# Substitutions in a minibinder for a GntR family regulator

The target is a GntR family transcriptional regulator from Chloroflexota.

Target sequence: MFPTSLELLDDPATNGTRALNDRPLPLSQQAYEHIRRKIISTELAPGSIIDEVTLQADLDMGRTPIREALQRLSLEKLVTILPRRGMFVTEIGITDLQRLFEVRYELEGMAARLAAQRGTPAQFDRMDAILSHLPPSDQPADAELLIAIDEASHHLIYEAADNKFLRDTLTTLYAQSLRLWYFTLSKIGTLQETVAEHQLILDALKARDGDEASRLIRDHVQTFHQKKQAAMLGVDG

Starting binder: HPKTRAELKKEALDLFSEFIQAAGTIKKPADERAAQRFYEEDIGAFPNGEIGYEEVIQKLKDMIAEIRSK

In silico complex, binder last:
Amino acid sequence: MFPTSLELLDDPATNGTRALNDRPLPLSQQAYEHIRRKIISTELAPGSIIDEVTLQADLDMGRTPIREALQRLSLEKLVTILPRRGMFVTEIGITDLQRLFEVRYELEGMAARLAAQRGTPAQFDRMDAILSHLPPSDQPADAELLIAIDEASHHLIYEAADNKFLRDTLTTLYAQSLRLWYFTLSKIGTLQETVAEHQLILDALKARDGDEASRLIRDHVQTFHQKKQAAMLGVDG
Amino acid sequence: HPKTRAELKKEALDLFSEFIQAAGTIKKPADERAAQRFYEEDIGAFPNGEIGYEEVIQKLKDMIAEIRSK
């Protein structure tokens, strides 16, 4: 069993300020996180109908927290509400790969540059803690663990950039890109070296070198894009 | 002289990347659906072993040309 990105981010060792606020999450937040994970992992397939009654039973929750979660997911473009037809997992397809990459490439670079300027040492220590979950290079890691580390690392960069519009935009785009990656997960070669690139990015952030952090994250995003394409074609070398 | 397997692999990857880039420019929903079917059905035959490198390369060239003609 591997930690999710949310579990990595909620670990008291990685979130010192949240360790002092040990409240259970509201039911709507719990529902949001569960449904989001199912959408991103494609357990709820793109374009499939969302059955609220099934979700209520699966999560042992009433209608209100489920509806609040679905409304939030709709604002984040993971759920599509079609009048008179119902609610569906948002479609995503091959034509979206390049479109998502083009925007992510530029905005991730901006986020890394701002994170180098605005990030706190505590935020960088959290990223260190997340990256410590990466096993040594001579021990293969499960793809789900590697994805969780990558997602948590990107989330910390987005938070350190200290711009809520950029964070919210990138979070949505990253989730869409990750859905495409999960769809091809069984065909992807090793990602361990690519996820390990986050250590170089973190070093640039700690050095407050925004231009280098930006270059490294853009290269990182491009490498994932290329590996995803190789996996989709069925050739990993 | 026939291309090596390594040369065919590189060509297929380069063309697939070109197809992904071209697919990002499609404006009409019907053409988006056609590109999706092409990926699922024609490209999907390649990892299953139903077609080889030379056929998938030709399919990619043809599809790229079709997208760009619009």
């Amino acid at each position: 069993m591997f930690p999710t990105s949310l579990e990595l981010l909620d670990d008291p060792a990685t979130n010192g300020t949240r360790a002092l606020n040990d409240r259970p999450l509201p039911l709507s937040q719990q529902a949001y996180e569960h449904i989001r994970r199912k959408i991103i992992s494609t357990e709820l397939a793109p374009g499939s109908i969302i059955d609220e009654v099934t979700l209520q039973a699966d999560l042992d929750m009433g209608r209100t927290p489920i509806r609040e979660a679905l409304q939030r997911l709709s604002l984040e473009k993971l759920v599509t509400i079609l009048p008179r037809r119902g609610m569906f997992v948002t479609e995503i397809g091959i034509t979206d790969l390049q479109r998502l990459f083009e925007v992510r490439y530029e905005l991730e670079g901006m986020a890394a540059r701002l994170a180098a300027q605005r990030g706190t040492p505590a935020q960088f220590d959290r990223m260190d803690a997340i990256l410590s979950h990466l096993p040594p290079s001579d021990q293969p890691a499960d793809a789900e663990l590697l994805i969780a580390i990558d997602e948590a690392s990107h989330h910390l960069i987005y938070e350190a950039a200290d711009n809520k519009f950029l964070r919210d935009t990138l979070t949505t785009l990253y989730a869409q890109s990750l859905r495409l990656w999960y769809f091809t997960l069984s065909k992807i070669g090793t990602l361990q070296e690519t996820v390990a690139e986050h250590q170089l990015i973190l070093d640039a952030l700690k050095a407050r070198d925004g231009d280098e952090a930006s270059r490294l994250i853009r290269d990182h995003v491009q490498t994932f894009h290329q590996k995803k394409q190789a996996a989709m074609l069925g050739v990993d070398g | 002289h026939p291309k090596t397997r390594a040369e065919l692999k590189k060509e297929a990857l380069d063309l697939f990347s070109e197809f992904i880039q071209a697919a990002g420019t499609i404006k009409k929903p019907a053409d988006e659906r056609a590109a999706q079917r092409f990926y699922e059905e024609d490209i999907g035959a390649f990892p299953n072993g139903e077609i080889g490198y030379e056929e998938v390369i030709q399919k990619l060239k043809d599809m790229i040309a079709e997208i760009r003609s619009k």

All structures and effects on binding here are computed, not measured.

## Helix 1 and the aromatic residues of helix 2

Could Ile20Phe boost the predicted affinity of the starting binder, whose Ile20 rests against target Ile94, Leu97 and Gln229?

No, predicted binding falls sharply. Phe20 keeps those partners and adds target Met232, so the trouble may lie in how the bulkier ring fits. The starting design remains the parent, meaning the best design so far and the basis of the next variant.

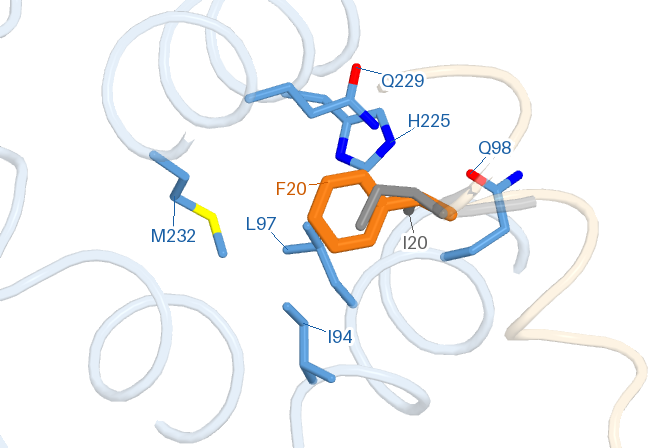
Ile20Phe, with the old side chain in gray, the new one in orange, and target Ile94, Leu97, Gln98, His225, Gln229 and Met232 in blue. The close-ups each come from a single predicted structure, whose polar contacts are dashed; the text follows the consensus of the predictions, so the two can differ.

Binder Gly24 makes a backbone hydrogen bond to target Arg99, and binder Phe46 lies against target Leu233 and Val235. Is Gly24Trp/Phe46Tyr predicted to bind more poorly than the parent, as my colleague thinks?

Yes, it is expected to bind far more poorly, and it cannot be placed reliably on the target. Tryptophan may be too large for a glycine's space, but either substitution could be responsible.

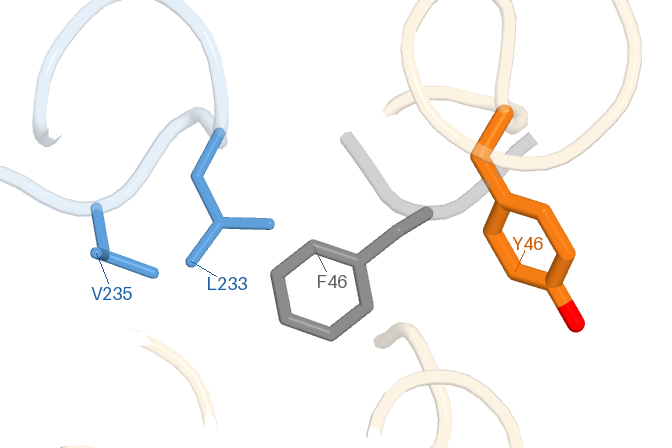
Phe46Tyr beside target Leu233 and Val235, with the variant laid onto the parent's pose.

Does Ile20Lys, which replaces the binder's contact with target Ile94, Leu97 and Gln229, push predicted affinity up or down?

Down, by a large margin. No dependable pose emerges, but a charged side chain is plausibly costly to bury among these mostly nonpolar neighbors.

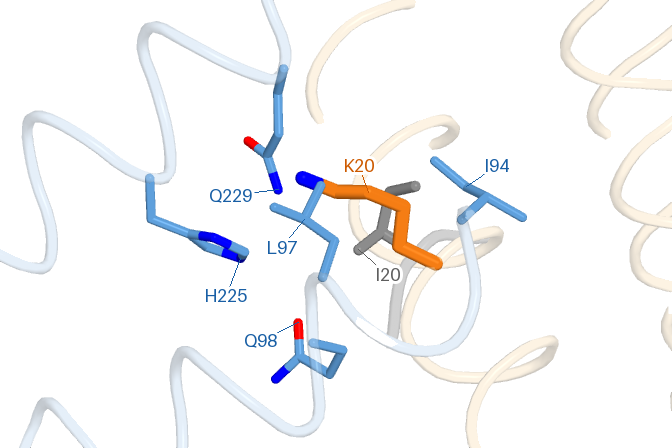
Ile20Lys among target Ile94, Leu97, Gln98, His225 and Gln229.

Binder Tyr39 touches target Ile94 and Met232 and hydrogen bonds to the latter's backbone, while binder Phe46 meets target Leu233 and Val235. Could Tyr39Leu/Phe46Tyr strengthen modelled binding?

No, it is predicted to weaken binding greatly. Leu39 keeps only target Ile94, and Tyr46 makes no lasting contact. Binder Ile43 picks up target Leu233, apparently too little to replace what the original rings supply.

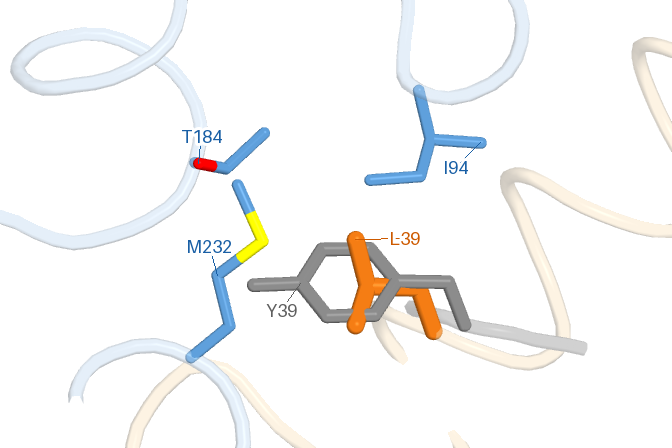
Tyr39Leu near target Ile94, Thr184 and Met232.

Binder Phe16 sits against target Gln229, Met232 and Leu233, and Ile26, in a binder loop, bonds through its backbone to target Arg99. My colleague expects Phe16Leu/Ile26Val to bind less well than the parent. Does the prediction agree?

Yes, predicted binding is weaker. Both new residues keep their partners, and binder Ile20 gains target Met232, but binder Tyr39 loses its hydrogen bond and binder Phe46 and Tyr53 leave target Val235. The smaller leucine may let the interface settle differently.

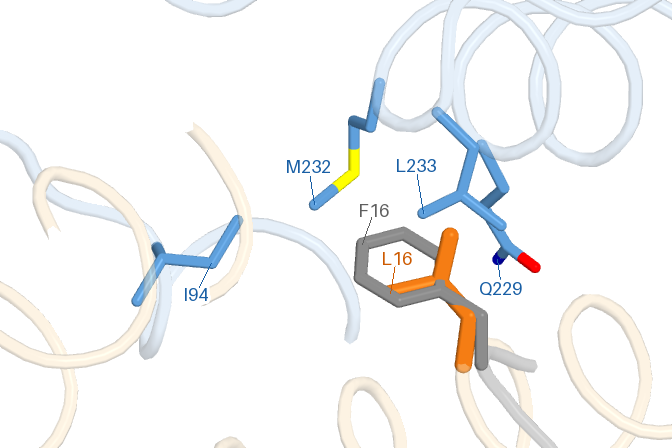
Phe16Leu with target Ile94, Gln229, Met232 and Leu233.

Binder Leu13 contacts target Ala230, Leu233 and Val235, sharing the last two with binder Phe46. Which way does Leu13Ile/Phe46Val move computed affinity?

Down. Ile13 retains the same partners, whereas Val46 only grazes target Val235. Valine's shorter reach is a likely cause, although the two substitutions are not tested separately.

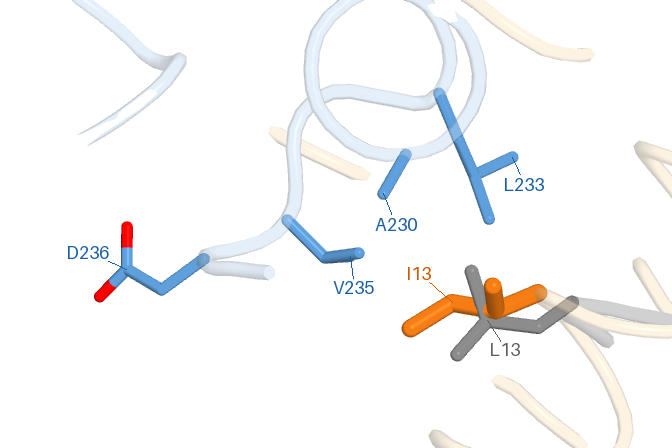
Leu13Ile beside target Ala230, Leu233, Val235 and Asp236.

Could Ile20Lys/Ala23Met improve predicted binding, given that binder Ile20 meets target Ile94, Leu97 and Gln229, and binder Ala23 meets target Thr95?

No, the prediction is much poorer, and the binder's placement is uncertain. Ile20Lys alone already causes a large drop, so this shows only that methionine does not rescue it.

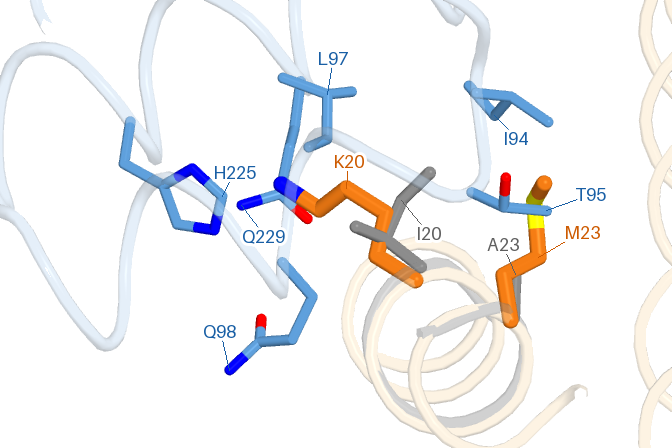
Ile20Lys/Ala23Met laid onto the parent's pose, near target Ile94, Thr95, Leu97 and Gln229.

Phe16Tyr/Ile20Leu alters binder residues that together cover target Ile94, Leu97, Gln229, Met232 and Leu233. Is it true, as my colleague suspects, that its modelled binding is weaker than the parent's?

Yes, far weaker, with no trustworthy pose to inspect. Both substitutions are conservative, which suggests that this patch is sensitive to an added hydroxyl, a shifted branch or both.

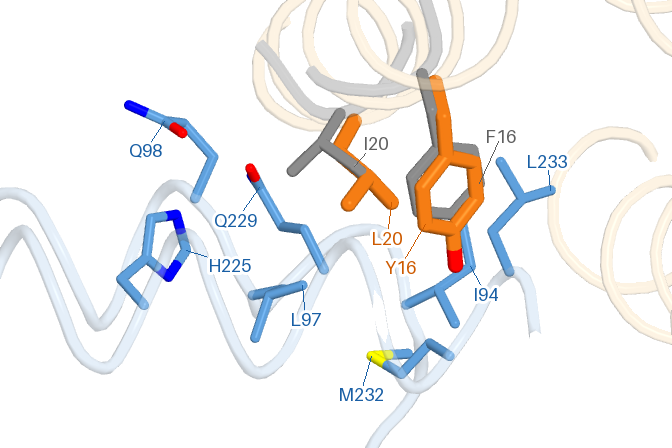
Phe16Tyr/Ile20Leu among target Ile94, Leu97, Gln229, Met232 and Leu233.

## The edges of the hydrophobic patch

Binder Lys9 leans on target Val235, and binder Pro47 just brushes target Leu233 and Gly234. Would you expect Lys9Ile/Pro47Asn to raise or lower affinity?

Neither, it seems: predicted binding stays about level, and the parent is retained. Ile9 still meets target Val235, Asn47 hydrogen bonds to the backbone of target Met232 and Gly234, and binder Ile43 gains target Leu233. Binder Tyr39 loses its own bond to target Met232, so gains and losses may cancel.

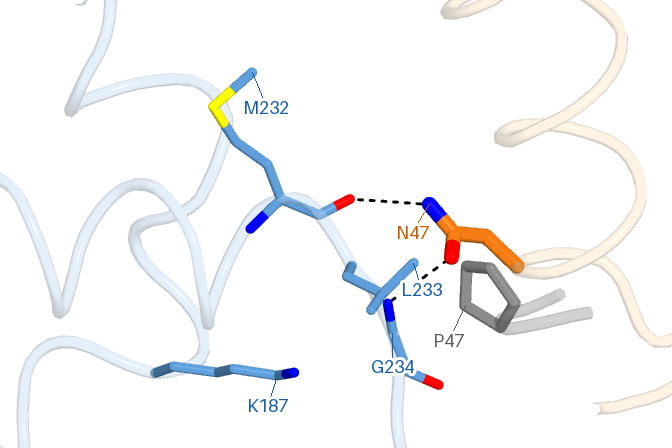
Pro47Asn near target Lys187, Met232, Leu233 and Gly234.

Binder Gln36 touches target Ile94 and hydrogen bonds to its backbone, while binder Phe46 covers target Leu233 and Val235. Could Gln36Arg/Phe46Leu boost computed affinity?

No, binding is predicted to decline. Arg36 trades target Ile94 for contact with Gly93, a hydrogen bond to Thr95 and a salt bridge to Asp96. Binder Glu32 also bonds to target Thr95 but sits near the like-charged Asp96, and Leu46 has no stable contact. Repulsion and lost packing may outweigh the new bonds.

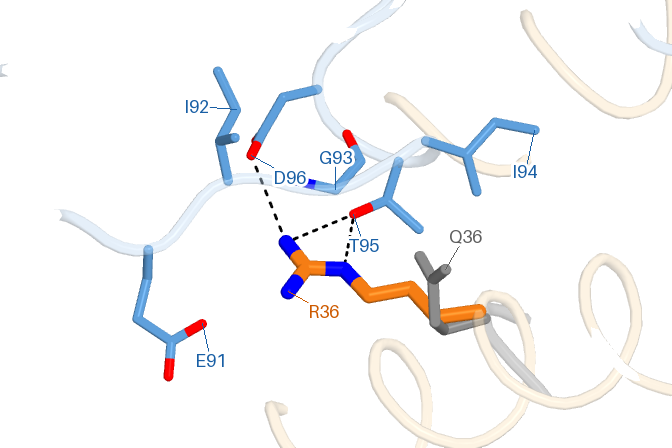
Gln36Arg beside the target stretch from Glu91 to Asp96.

Binder Lys9 contacts target Val235, and binder Phe16 contacts target Gln229, Met232 and Leu233. Do the calculations share my colleague's view that Lys9Arg/Phe16Leu should bind more poorly?

Yes, computed binding drops. Arg9 swaps its contact for a hydrogen bond to the backbone of target Asp236. Leu16 keeps its partners, but again binder Tyr39 loses its bond and binder Phe46 and Tyr53 leave target Val235. The repeated pattern points toward Phe16Leu without isolating it.

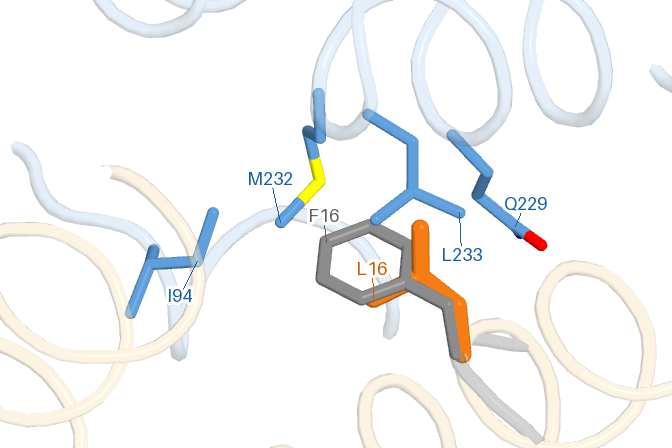
Phe16Leu among target Ile94, Gln229, Met232 and Leu233.

Binder Gly24 offers target Arg99 a backbone hydrogen bond, while Met63, on binder helix 3, has no regular target contact. Does Gly24Ala/Met63His push predicted affinity up or down?

Up, and this variant becomes the parent. Ala24 keeps the bond and adds packing against target Gln98, while His63 makes no consistent contact. Alanine's methyl group may fill a small gap and steady the helix, though a contribution from His63 cannot be excluded.

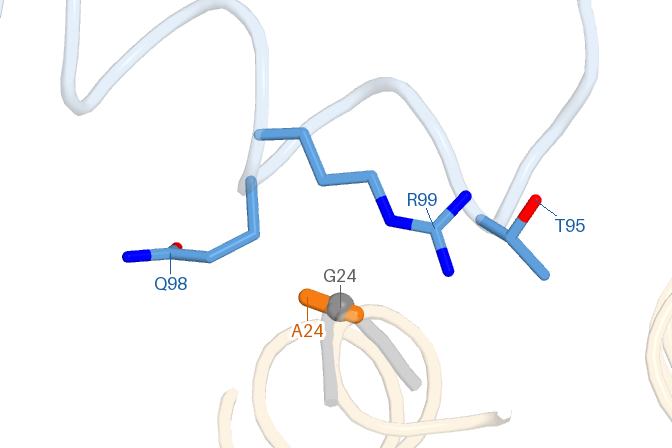
Gly24Ala with target Thr95, Gln98 and Arg99.

## Around the target's C-terminal tail

Binder Leu13 nestles against target Ala230, Leu233 and Val235, and binder Tyr53 also touches that valine. Could Leu13Asn/Tyr53Ser improve on the new parent's predicted binding?

No, it falls steeply. Asn13 only skims those partners, and Ser53 makes no sustained contact. Binder Phe46 loses its packing too, and binder Lys9 loses the hydrogen bond it makes to target Asp236's backbone in the parent. These polar replacements probably leave the nonpolar tail poorly covered.

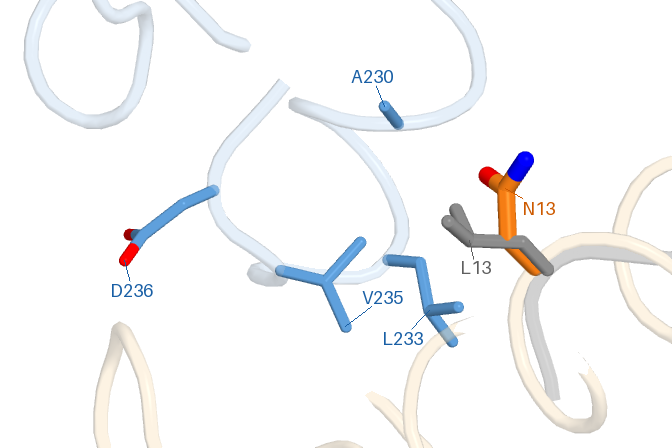
Leu13Asn near target Ala230, Leu233, Val235 and Asp236.

Binder Pro47 makes only glancing contact with target Leu233 and Gly234. Is Pro47Arg predicted to bind more poorly than the parent, as my colleague believes?

No, it is predicted to bind more strongly, and it joins Gly24Ala/Met63His in the parent. Arg47 lies against target Gly234 and hydrogen bonds to the backbone of target Met232, while binder Ile43 gains target Leu233. These gains seem to outweigh the nearby positive charge of target Lys187 and binder Leu13's lost contact with target Val235. Asn47 also reaches this backbone, with no net gain alongside Lys9Ile, so a hydrogen bond alone may not suffice.

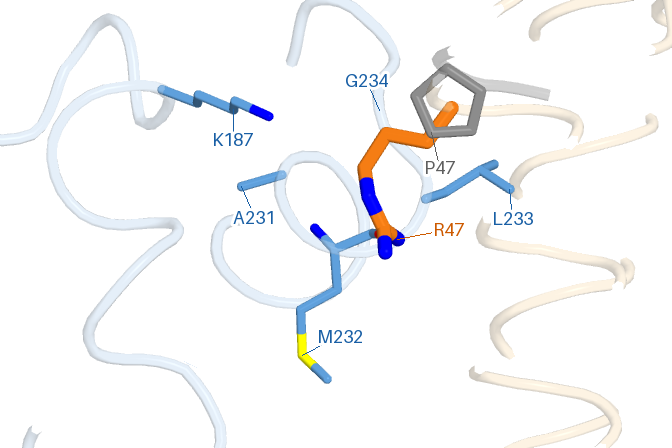
Pro47Arg with target Lys187, Ala231, Met232, Leu233 and Gly234.

Binder Ala12 scarcely reaches target Leu233. In which direction does Ala12Phe shift modelled affinity?

Sharply downward. Phe12 engages target Leu233 and Val235, and binder Leu13 regains that valine. However, binder Phe46 loses target Leu233, and binder Ser17 loses the parent's hydrogen bond to target Gln229. The new ring may compete for surface that is already occupied.

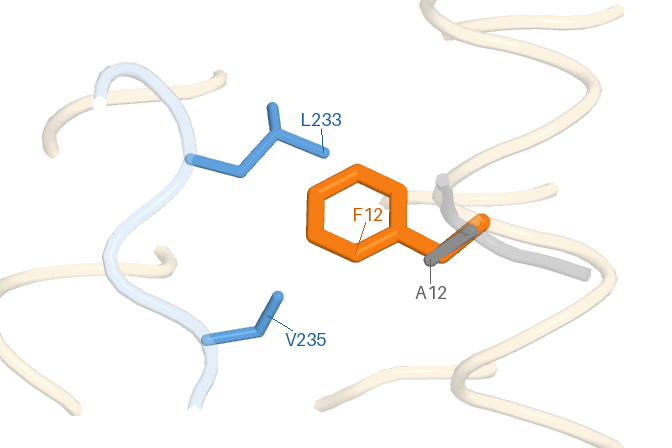
Ala12Phe beside target Leu233 and Val235.

## The target helices bearing Thr95 and Gln229

Could Ala23Phe boost predicted binding where binder Ala23 rests on target Thr95?

No, a large loss is predicted. Phe23 touches target Ile94 as well as Thr95, and binder Arg47 is no longer close to target Lys187. The contacts do not explain this result, though crowding is possible.

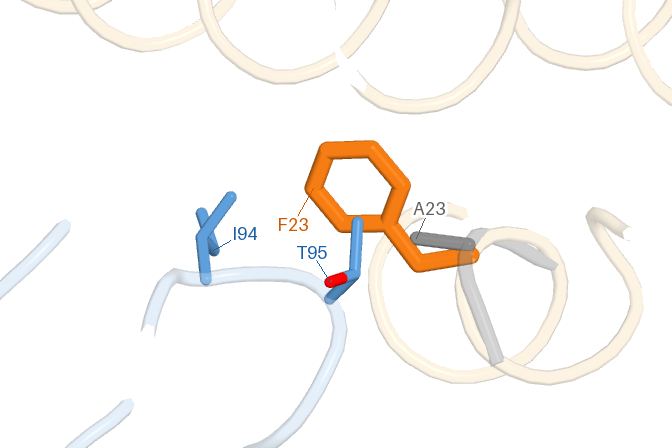
Ala23Phe with target Ile94 and Thr95.

Binder Phe16 meets target Gln229, Met232 and Leu233, while binder Glu32 touches target Thr95 and forms a salt bridge with target Arg99. My colleague expects weaker binding from Phe16Ile/Glu32Asp. What is your opinion?

The prediction sides with your colleague. Ile16 keeps its partners, but binder Ile20 loses target Ile94 and binder Ser17 loses its bond to target Gln229. Asp32 hydrogen bonds to target Thr95 but lacks the salt bridge, perhaps for want of reach. Either substitution could account for the decline.

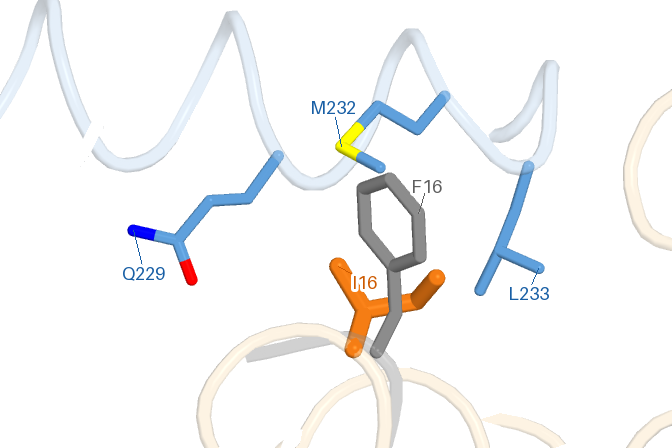
Phe16Ile beside target Gln229, Met232 and Leu233.

## The whole interface

The best design overall is Gly24Ala/Pro47Arg/Met63His, which is predicted to bind far better than the starting binder and has a confidently modelled interface.

Final binder: HPKTRAELKKEALDLFSEFIQAAATIKKPADERAAQRFYEEDIGAFRNGEIGYEEVIQKLKDHIAEIRSK

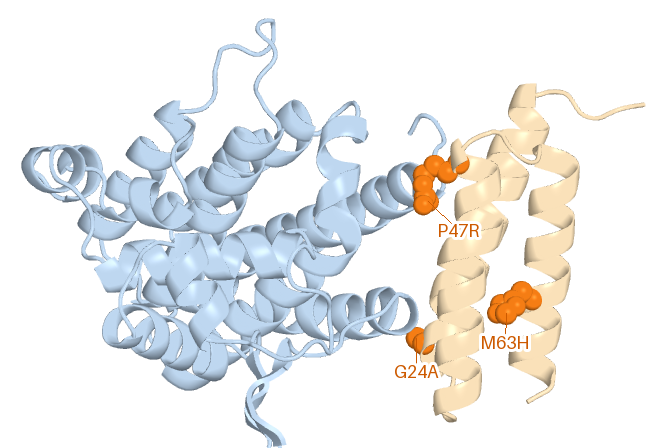
The final complex, with the target in pale blue, the binder in pale orange and the side chains that differ from the start as orange spheres.

What does this target want from a binder?

The predictions favor a closely fitted nonpolar face over target Ile94, Leu97, Met232, Leu233 and Val235. On the binder, that means isoleucine at 20, leucine at 13, phenylalanine at 16 and 46, and tyrosine at 39 and 53. The evidence is most direct for Ile20, since the others change only in paired substitutions.

Around that face, they favor small alanines at binder positions 12, 23 and 24, with Ala24's apparent benefit seen only alongside His63. The favored polar contacts run from binder Arg47 to the backbone of target Met232, from binder Gln36 to the backbone of target Ile94, and from binder Glu32 and the backbone at 24 and 26 to target Arg99.

The predictions argue against a lysine at binder position 20, large rings at 12, 20, 23 and possibly 24, and shrinking the existing aromatic residues. An added contact is no guarantee of better predicted binding, especially when it disturbs packing already in place.